The target is the CRISPR-associated endoribonuclease Cas2 from Streptomyces.

Target sequence: MMDLLLTYDVDTTSPEGAKRLRRVAKLCEGYGLRVQKSVFEIVADDAELLRLLARIDSTIDTERDSIRIYRLPHNGLADVQTLGIARVQSHRDDLVL

Starting antibody Fv, numbered sequentially along each chain: VH: EVQLVESGGGLVQPGGSLRLSCAASGFSISDFFIHWVRQAPGKGLEWVAYINLDGSGTSYADSVKGRFTISADTSKNTAYLQMNSLRAEDTAVYYCARDLEGYFFSFAYWGQGTLVTVSS VL: DIQMTQSPSSLSASVGDRVTITCRASQSVGFFTAWYQQKPGKAPKLLIYSATNLQSGVPSRFSGSRSGTDFTLTISSLQPEDFATYYCQQVDVDNLTATFGQGTKVEIK

Predicted starting complex, target first:
Amino acid sequence: MMDLLLTYDVDTTSPEGAKRLRRVAKLCEGYGLRVQKSVFEIVADDAELLRLLARIDSTIDTERDSIRIYRLPHNGLADVQTLGIARVQSHRDDLVL
Amino acid sequence: EVQLVESGGGLVQPGGSLRLSCAASGFSISDFFIHWVRQAPGKGLEWVAYINLDGSGTSYADSVKGRFTISADTSKNTAYLQMNSLRAEDTAVYYCARDLEGYFFSFAYWGQGTLVTVSS
Amino acid sequence: DIQMTQSPSSLSASVGDRVTITCRASQSVGFFTAWYQQKPGKAPKLLIYSATNLQSGVPSRFSGSRSGTDFTLTISSLQPEDFATYYCQQVDVDNLTATFGQGTKVEIK
């Protein structure tokens, strides 16, 4: 099992981009905890990570969108300092509806 | 130093059984996927199976499903390939392999291989 | 049922030549292609992972690239130790299985 931090920046200047954003967020929710609007904390084995990356790759526009995955040290997600509101954010802020 | 050492290969008749071992050192098999990859004489590489003790379990190539079983003993830091109902086309050098950490199916570490010959 | 078509199946080259080996996936499953080198009687050695990433300890004359379902291994200046058989590999992400190309034997001219 690996501890991962996944961040994304999807180009939403079009309706197609807004749809891609919702789909990326929904995919990430299947694998981890949304801690900020575009930030997920993920615990996955190597096979789960491979599948997630393949699904994201098929969803994004590689010329418009950016995905970053930080591979943390063992148990790196257990050692997080927070300031302000530490609640898990809903992905509902990304939904148009 | 990461090392993998296969053993248990030999000559066996069709329909027979054989168990291969993959002894690991320099890492814990509980933390990584362990794979078996085989190569028939003069032929290319064929992935056979993996085991993951921390999560997703096992997977098998269609050519061996129902006949081969991959398992592990963490106390011995060793993986096993139980091969039953062996056929002539199972004749190969069998390698065990470990992934590069975080890059599934990127076989960074290999054993020396063990030869299995299935012949009358 | 994903197949890899690797070309050429063999080639003859001289030290210093630029060598290119191509692998085409029957259907694209992403950028998870790996490349391996194998010498007779030895286990394969990982050269490239994730289509373009050079494995630690592999000389920089080796490089990988991807264009759609076409994956290429390039050796910019062939060395005597590079005469070997090369295999590409892809992943069936849905079934979590791996498939290797049939291999390319690089021989001394």
């Amino acid at each position: 099992m690996m501890d991962l931090l996944l961040t994304y920046d999807v180009d939403t200047t079009s309706p197609e981009g807004a749809k891609r954003l919702r789909r990326v967020a929904k995919l990430c929710e299947g694998y981890g905890l949304r801690v900020q609007k575009s930030v997920f904390e993920i615990v996955a084995d190597d096979a789960e990570l491979l599948r997630l990356l393949a699904r994201i790759d098929s969803t994004i526009d590689t010329e418009r969108d950016s995905i970053r995955i930080y591979r943390l040290p063992h148990n790196g997600l257990a050692d997080v300092q927070t300031l302000g509101i530490a609640r898990v954010q809903s992905h509902r802020d990304d939904l148009v509806l | 130093e990461v090392q993998l050492v296969e053993s248990g290969g030999g000559l066996v008749q069709p329909g027979g059984s054989l168990r291969l071992s993959c002894a690991a050192s320099g890492f814990s098999i509980s933390d990584f996927f362990i794979h078996w990859v085989r190569q028939a004489p003069g032929k290319g590489l064929e992935w056979v199976a993996y085991i993951n003790l921390d999560g997703s379990g096992t997977s098998y190539a269609d050519s061996v499903k129902g006949r081969f079983t991959i398992s592990a003993d963490t106390s011995k830091n060793t993986a096993y390939l139980q091969m039953n109902s062996l056929r002539a086309e199972d004749t190969a050098v069998y390698y065990c392999a470990r992934d590069l950490e975080g890059y599934f199916f990127s076989f960074a570490y290999w054993g020396q291989g063990t030869l299995v010959t299935v012949s009358s | 049922d994903i197949q890899m078509t690797q070309s050429p199946s063999s080639l003859s080259a001289s030290v210093g030549d630029r060598v290119t080996i191509t692998c085409r996936a029957s259907q694209s499953v992403g950028f998870f292609t790996a490349w391996y080198q194998q010498k007779p009687g030895k286990a394969p050695k990982l050269l490239i992972y994730s289509a373009t990433n050079l494995q630690s300890g592999v000389p920089s004359r080796f490089s990988g690239s991807r264009s759609g379902t076409d994956f290429t291994l390039t050796i910019s200046s062939l060395q005597p130790e590079d005469f070997a058989t090369y295999y590409c590999q892809q992943v069936d992400v849905d079934n979590l299985t791996a498939t290797f190309g049939q291999g390319t034997k690089v021989e001394i001219k």

All structures and binding effects here are computed predictions, not experimental measurements.

## Trial 1

Problem: What does VH G102→Q + VL F31→K do to affinity?

Solution: It sharply reduces predicted affinity. Originally, the VH G102 backbone hydrogen-bonds to target D46 and R71, and VL F31 rests against target D57. The variant cannot be placed reliably, so its contacts are unknown. The starting design remains the parent sequence.

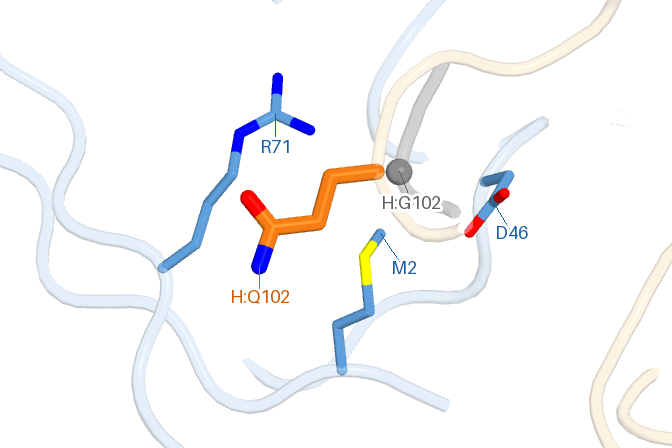
VH G102→Q overlaid on the earlier pose, with the old residue gray, the new one orange, and target M2, D46 and R71 blue. Dashes in these pictures mark polar contacts in a single prediction; the discussion ignores those that don't recur across predictions.

## Trial 2

Problem: What's the binding verdict on VH G55→S?

Solution: Favorable: predicted binding strengthens, and this becomes the parent sequence. In CDR-H2, glycine only grazes target D45, whereas serine touches target M2 and hydrogen-bonds to D46. The pose shifts: VH N52 switches its hydrogen bond from target D45 to D46, and VH Y50 adds another. Surrounding that carboxylate with donors probably helps.

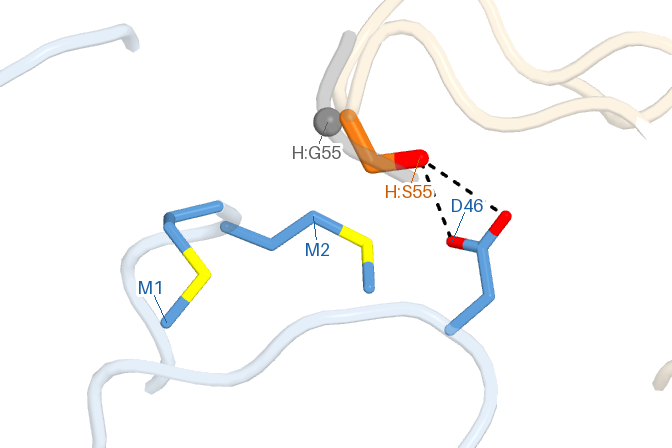
VH G55→S near target M1, M2 and D46, with the old binder overlaid on the new pose.

## Trial 3

Problem: Any binding benefit from VH D54→A + VH F104→Y?

Solution: Yes, a predicted benefit, and both mutations join the parent sequence. VH A54 sheds a charge while still touching target M2. In CDR-H3, VH Y104 keeps the ring's contacts with target L49, L50, L53 and R71 and adds a hydrogen bond to R71. Either mutation could be responsible.

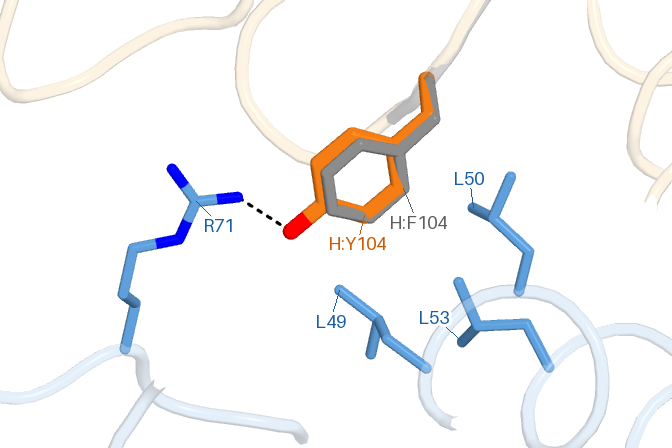
VH F104→Y beside target L49, L50, L53 and R71.

## Trial 4

Problem: True or false: VL V29→L + VL L96→F binds about as well as the parent sequence?

Solution: False; predicted binding is far worse. VL L29 loses contact with target A54, while VL F96 still meets target D46, A47 and L50. VH Y50 lets go of target D46, suggesting that added bulk disturbs the fit.

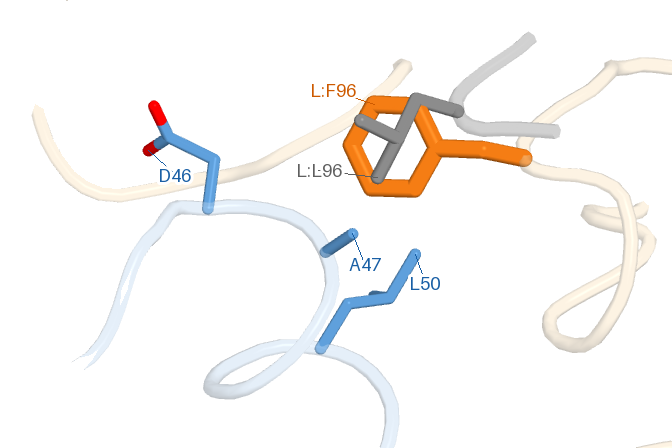
VL L96→F beside target D46, A47 and L50.

## Trial 5

Problem: Is binding stronger or weaker with VH Y104→M + VL G30→R?

Solution: Neither; it is predicted to be about equal. Methionine covers the same three target leucines but loses R71. VL R30 gains a salt bridge to target D57 as VL R66 loses one, possibly an even exchange.

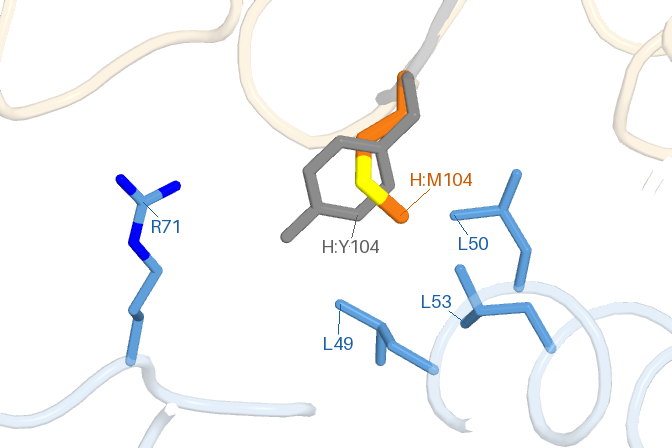
VH Y104→M beside target L49, L50, L53 and R71.

## Trial 6

Problem: Does VH F33→W + VL F31→P make the binder stick better?

Solution: No, modelled binding is much worse. VH W33 gains a hydrogen bond to target D46, but VL P31 loses target L53, the pose shifts, and VH Y50 leaves target D46. Proline may distort CDR-L1, though this pair cannot establish that.

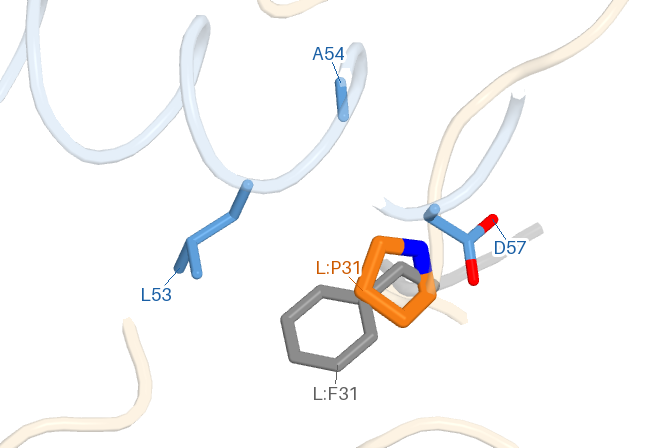
VL F31→P near target L53, A54 and D57.

## Trial 7

Problem: How does VH S106→A + VL L96→V affect affinity?

Solution: It raises predicted affinity, and both mutations enter the parent sequence. VH residue 106 makes no lasting target contact in either form, and VL V96 retains target D46, A47 and L50. VH F33 and N52 gain packing against target D46, and VH S55 against target M1, so the benefit may be indirect.

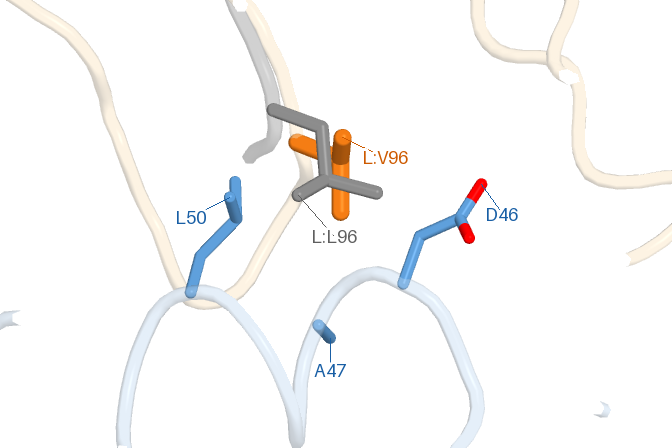
VL L96→V beside target D46, A47 and L50.

## Trial 8

Problem: What's the verdict on VH F33→W + VH N52→S?

Solution: Indifferent: no real change is predicted. The larger ring reaches target L50, while the shorter serine gives up asparagine's hydrogen bond to target D46. That bond appears dispensable in this setting.

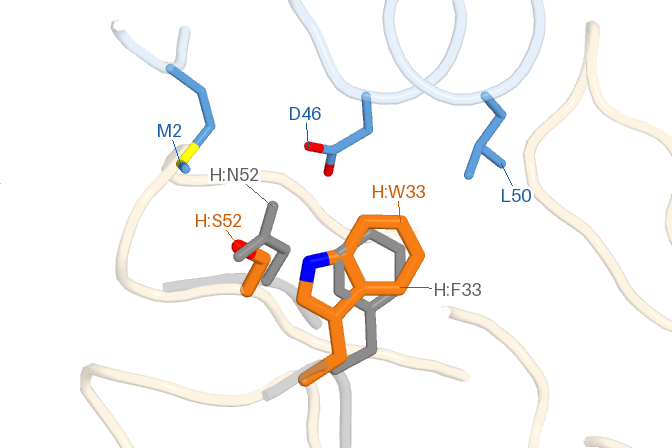
VH F33→W + VH N52→S near target M2, D46 and L50.

## Trial 9

Problem: Any benefit from VH F107→L + VL F31→L?

Solution: No predicted benefit, and no harm. VH residue 107 has no stable target contact before or after. VL L31 preserves contact with target L53 and D57, suggesting that an aromatic ring is unnecessary there.

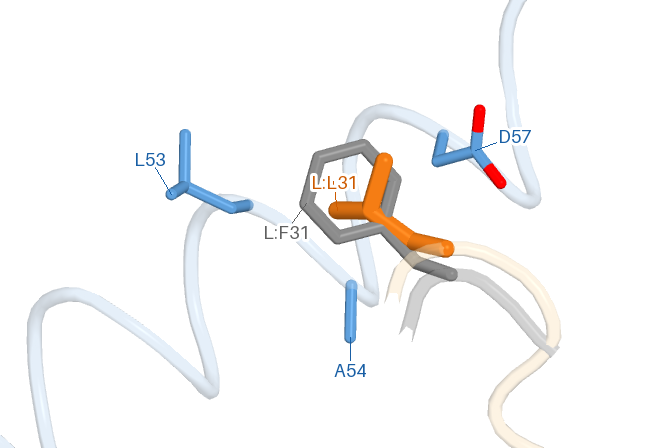
VL F31→L near target L53, A54 and D57.

## Trial 10

Problem: True or false: VH A54→D + VH Y103→K roughly matches the parent sequence in binding?

Solution: True, according to the prediction. VH D54 keeps target M2 and forms a salt bridge to R71, but VH E101 loses its own bridge to that arginine, perhaps cancelling the gain. Neither residue at VH 103 steadily engages the target.

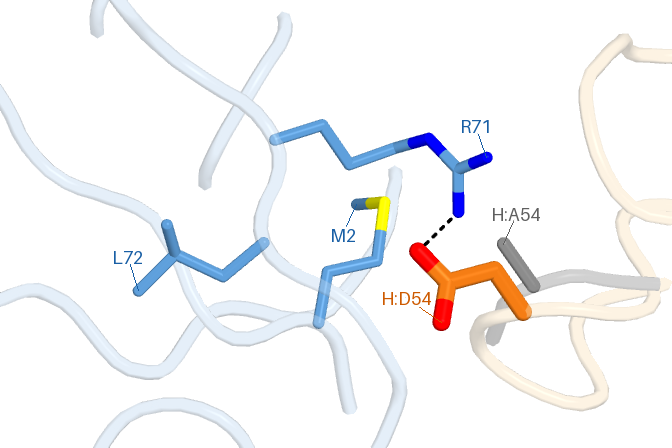
VH A54→D near target M2, R71 and L72.

## Trial 11

Problem: Stronger or weaker with VH F105→Y?

Solution: Neither; computed binding is about equal. Both rings lie against target L50, and the added hydroxyl finds no target partner. The salt bridge from VH E101 to target R71 disappears without evident cost.

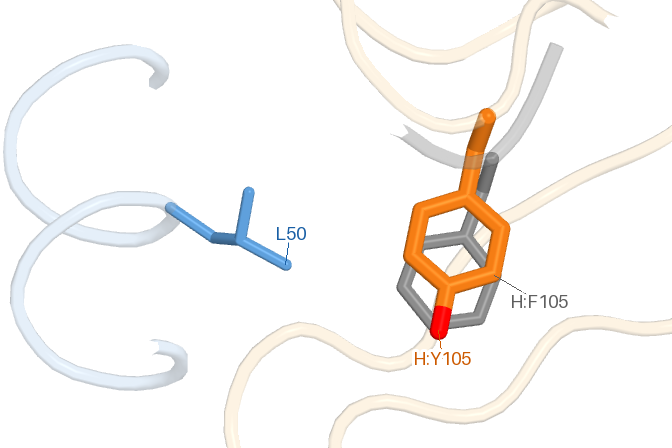
VH F105→Y beside target L50.

## Trial 12

Problem: Does VH Y104→L + VL V29→I improve binding?

Solution: No, predicted binding stays roughly where it was. VH L104 keeps target L49 but loses L50 and L53, while VL I29 settles against target A54, which valine only brushes. These hydrophobic changes may offset each other.

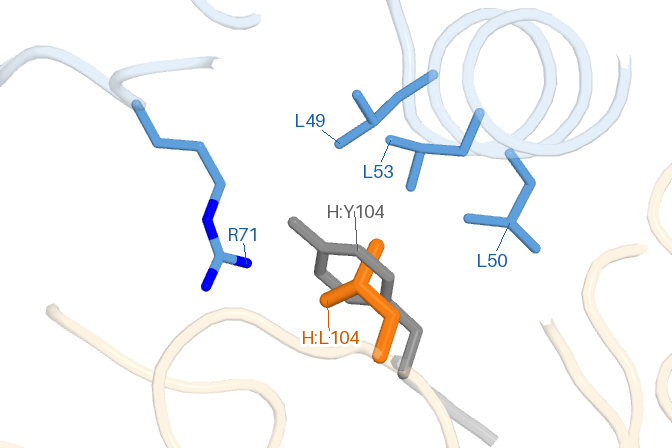
VH Y104→L near target L49, L50, L53 and R71.

## Trial 13

Problem: What does VH S55→W + VH Y104→D do to affinity?

Solution: It greatly reduces predicted affinity. Tryptophan still touches target M1 and M2 but lacks serine's hydrogen bonds to the M1 backbone and D46. Aspartate abandons target L49, L50 and L53, a greasy patch ill suited to charge. Both losses plausibly matter.

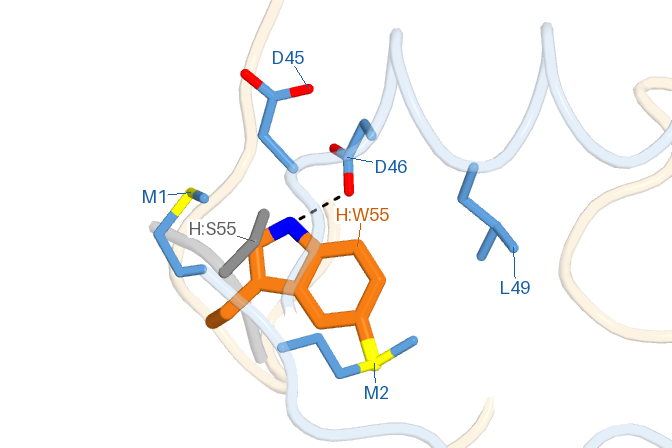
VH S55→W near target M1, M2, D45, D46 and L49.

## Trial 14

Problem: What's the binding verdict on VH G57→D + VL F31→L?

Solution: Indifferent: modelled binding hardly changes. Where glycine scarcely reaches target D46, VH D57 hydrogen-bonds to its backbone, but repulsion from target D45 and D46 may offset that. VL L31 again retains target L53 and D57.

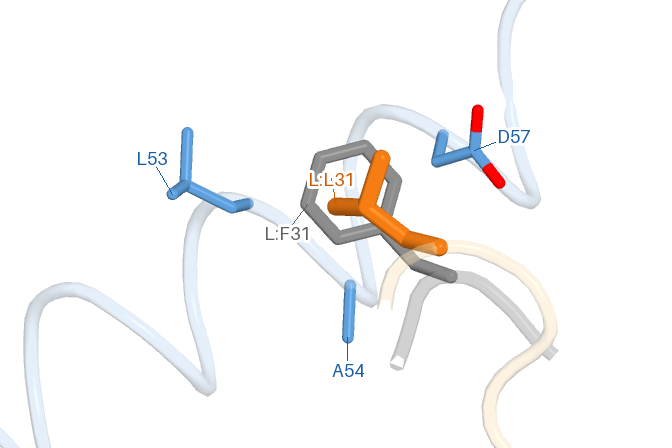
VL F31→L beside target L53, A54 and D57.

## Trial 15

Problem: Any binding benefit from VH G57→E + VL V91→P?

Solution: None; the pair is a predicted liability. Glutamate adds packing and a hydrogen bond to the target D46 backbone, but puts negative charge beside target D45 and D46. Proline loses valine's faint contact with target L50. Repulsion or an altered CDR-L3 shape could be responsible.

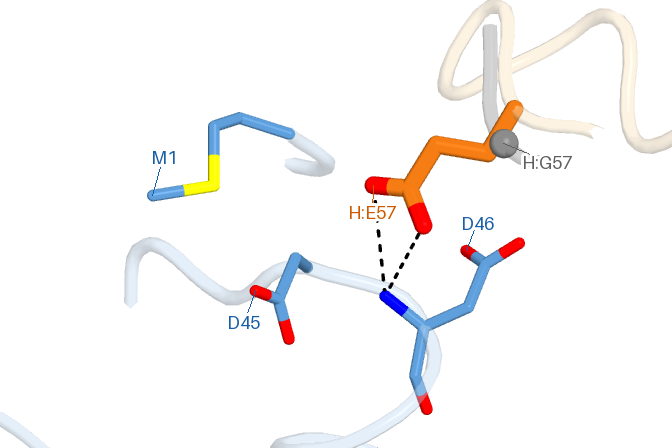
VH G57→E near target M1, D45 and D46.

## Trial 16

Problem: True or false: VH S28→T + VL V96→L binds about as well as the parent sequence?

Solution: True; their predicted binding is similar. Neither residue at VH 28 holds a target contact. VL L96 keeps target D46 and A47 but loses L50. This tolerated reversal cautions against crediting valine alone for trial 7.

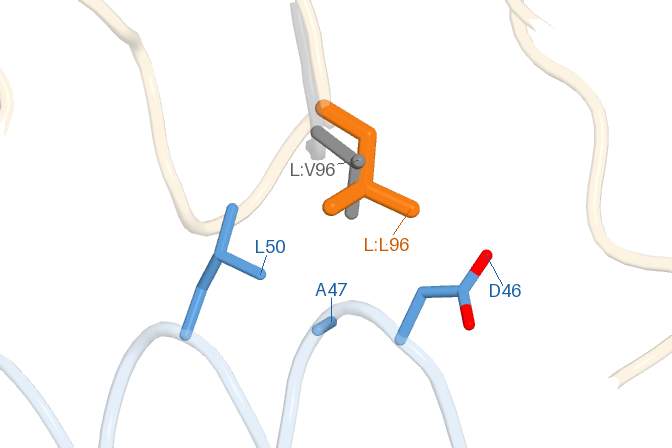
VL V96→L near target D46, A47 and L50.

## Trial 17

Problem: Stronger or weaker with VH F33→W alone?

Solution: Neither; expected binding is about equal. This CDR-H1 ring keeps target D46 and adds L50 without evident reward. Its tolerance here points toward VL P31 in trial 6, although the parent sequence differs.

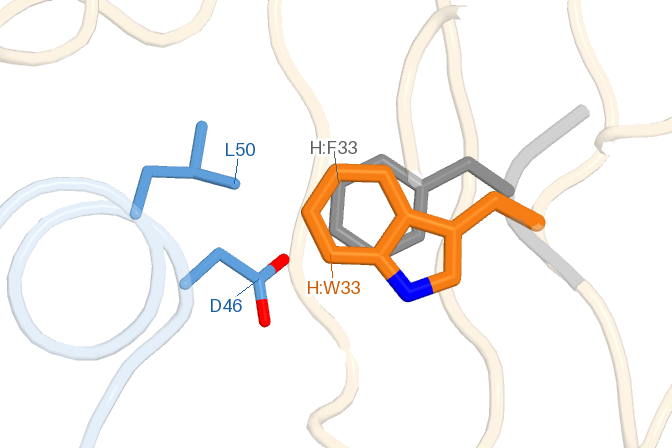
VH F33→W beside target D46 and L50.

## Trial 18

Problem: Does VH Y50→L + VH G57→M make the binder stick better?

Solution: No, predicted binding becomes far worse. Leucine loses tyrosine's packing and hydrogen bond with target D46. Methionine gains contact there, but VH F33 and N52 lose their packing against it. Disruption around this aspartate is a likely cause, though neither mutation is tested alone.

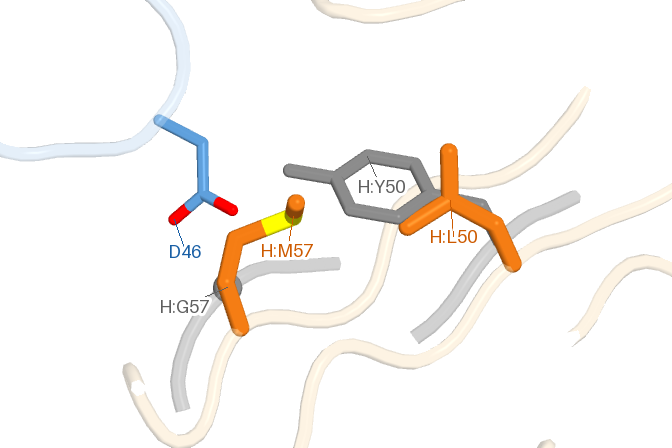
VH Y50→L + VH G57→M near target D46.

## What the target wants

The best design comes from trial 7 and is predicted to bind far better than the start. It carries VH D54→A + VH G55→S + VH F104→Y + VH S106→A + VL L96→V.

Final sequence: VH: EVQLVESGGGLVQPGGSLRLSCAASGFSISDFFIHWVRQAPGKGLEWVAYINLASSGTSYADSVKGRFTISADTSKNTAYLQMNSLRAEDTAVYYCARDLEGYYFAFAYWGQGTLVTVSS VL: DIQMTQSPSSLSASVGDRVTITCRASQSVGFFTAWYQQKPGKAPKLLIYSATNLQSGVPSRFSGSRSGTDFTLTISSLQPEDFATYYCQQVDVDNVTATFGQGTKVEIK

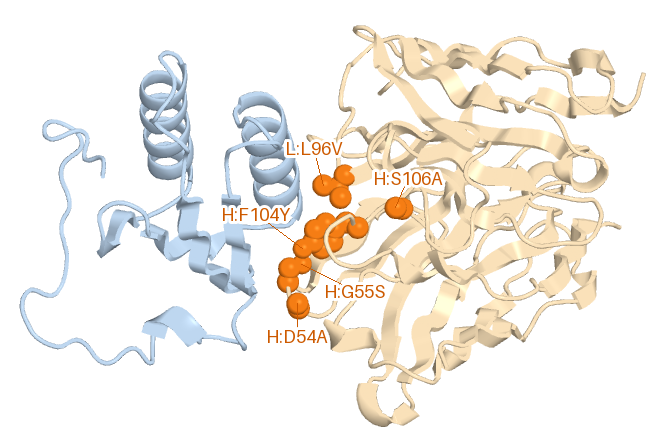
The final complex, with the target pale blue, the binder pale orange and mutated side chains as orange spheres.

The predictions favor neutral hydrogen-bond donors around target D46: VH Y50, N52 and S55, the last also pairing with the target M1 backbone. Serine at VH 55 is the only gain isolated by a single mutation, while VH N52 appears more replaceable.

They also favor hydrophobic cover over target L49, L50 and L53, supplied by VH Y104 and F105 and VL F31, F32, V93 and V96. Related nonpolar side chains are often tolerated. Salt bridges join VL D94 to target R51 and VH E101 to target R71, though the latter seems expendable.

The predictions disfavor variants that strip donors from target D46 or put an acid against the leucine patch. Proline at VL 31 or 91, extra bulk at VH 55, and the pairs VH Q102 with VL K31 and VL L29 with VL F96 also warrant caution, bearing in mind that every predicted loss involves two mutations at once.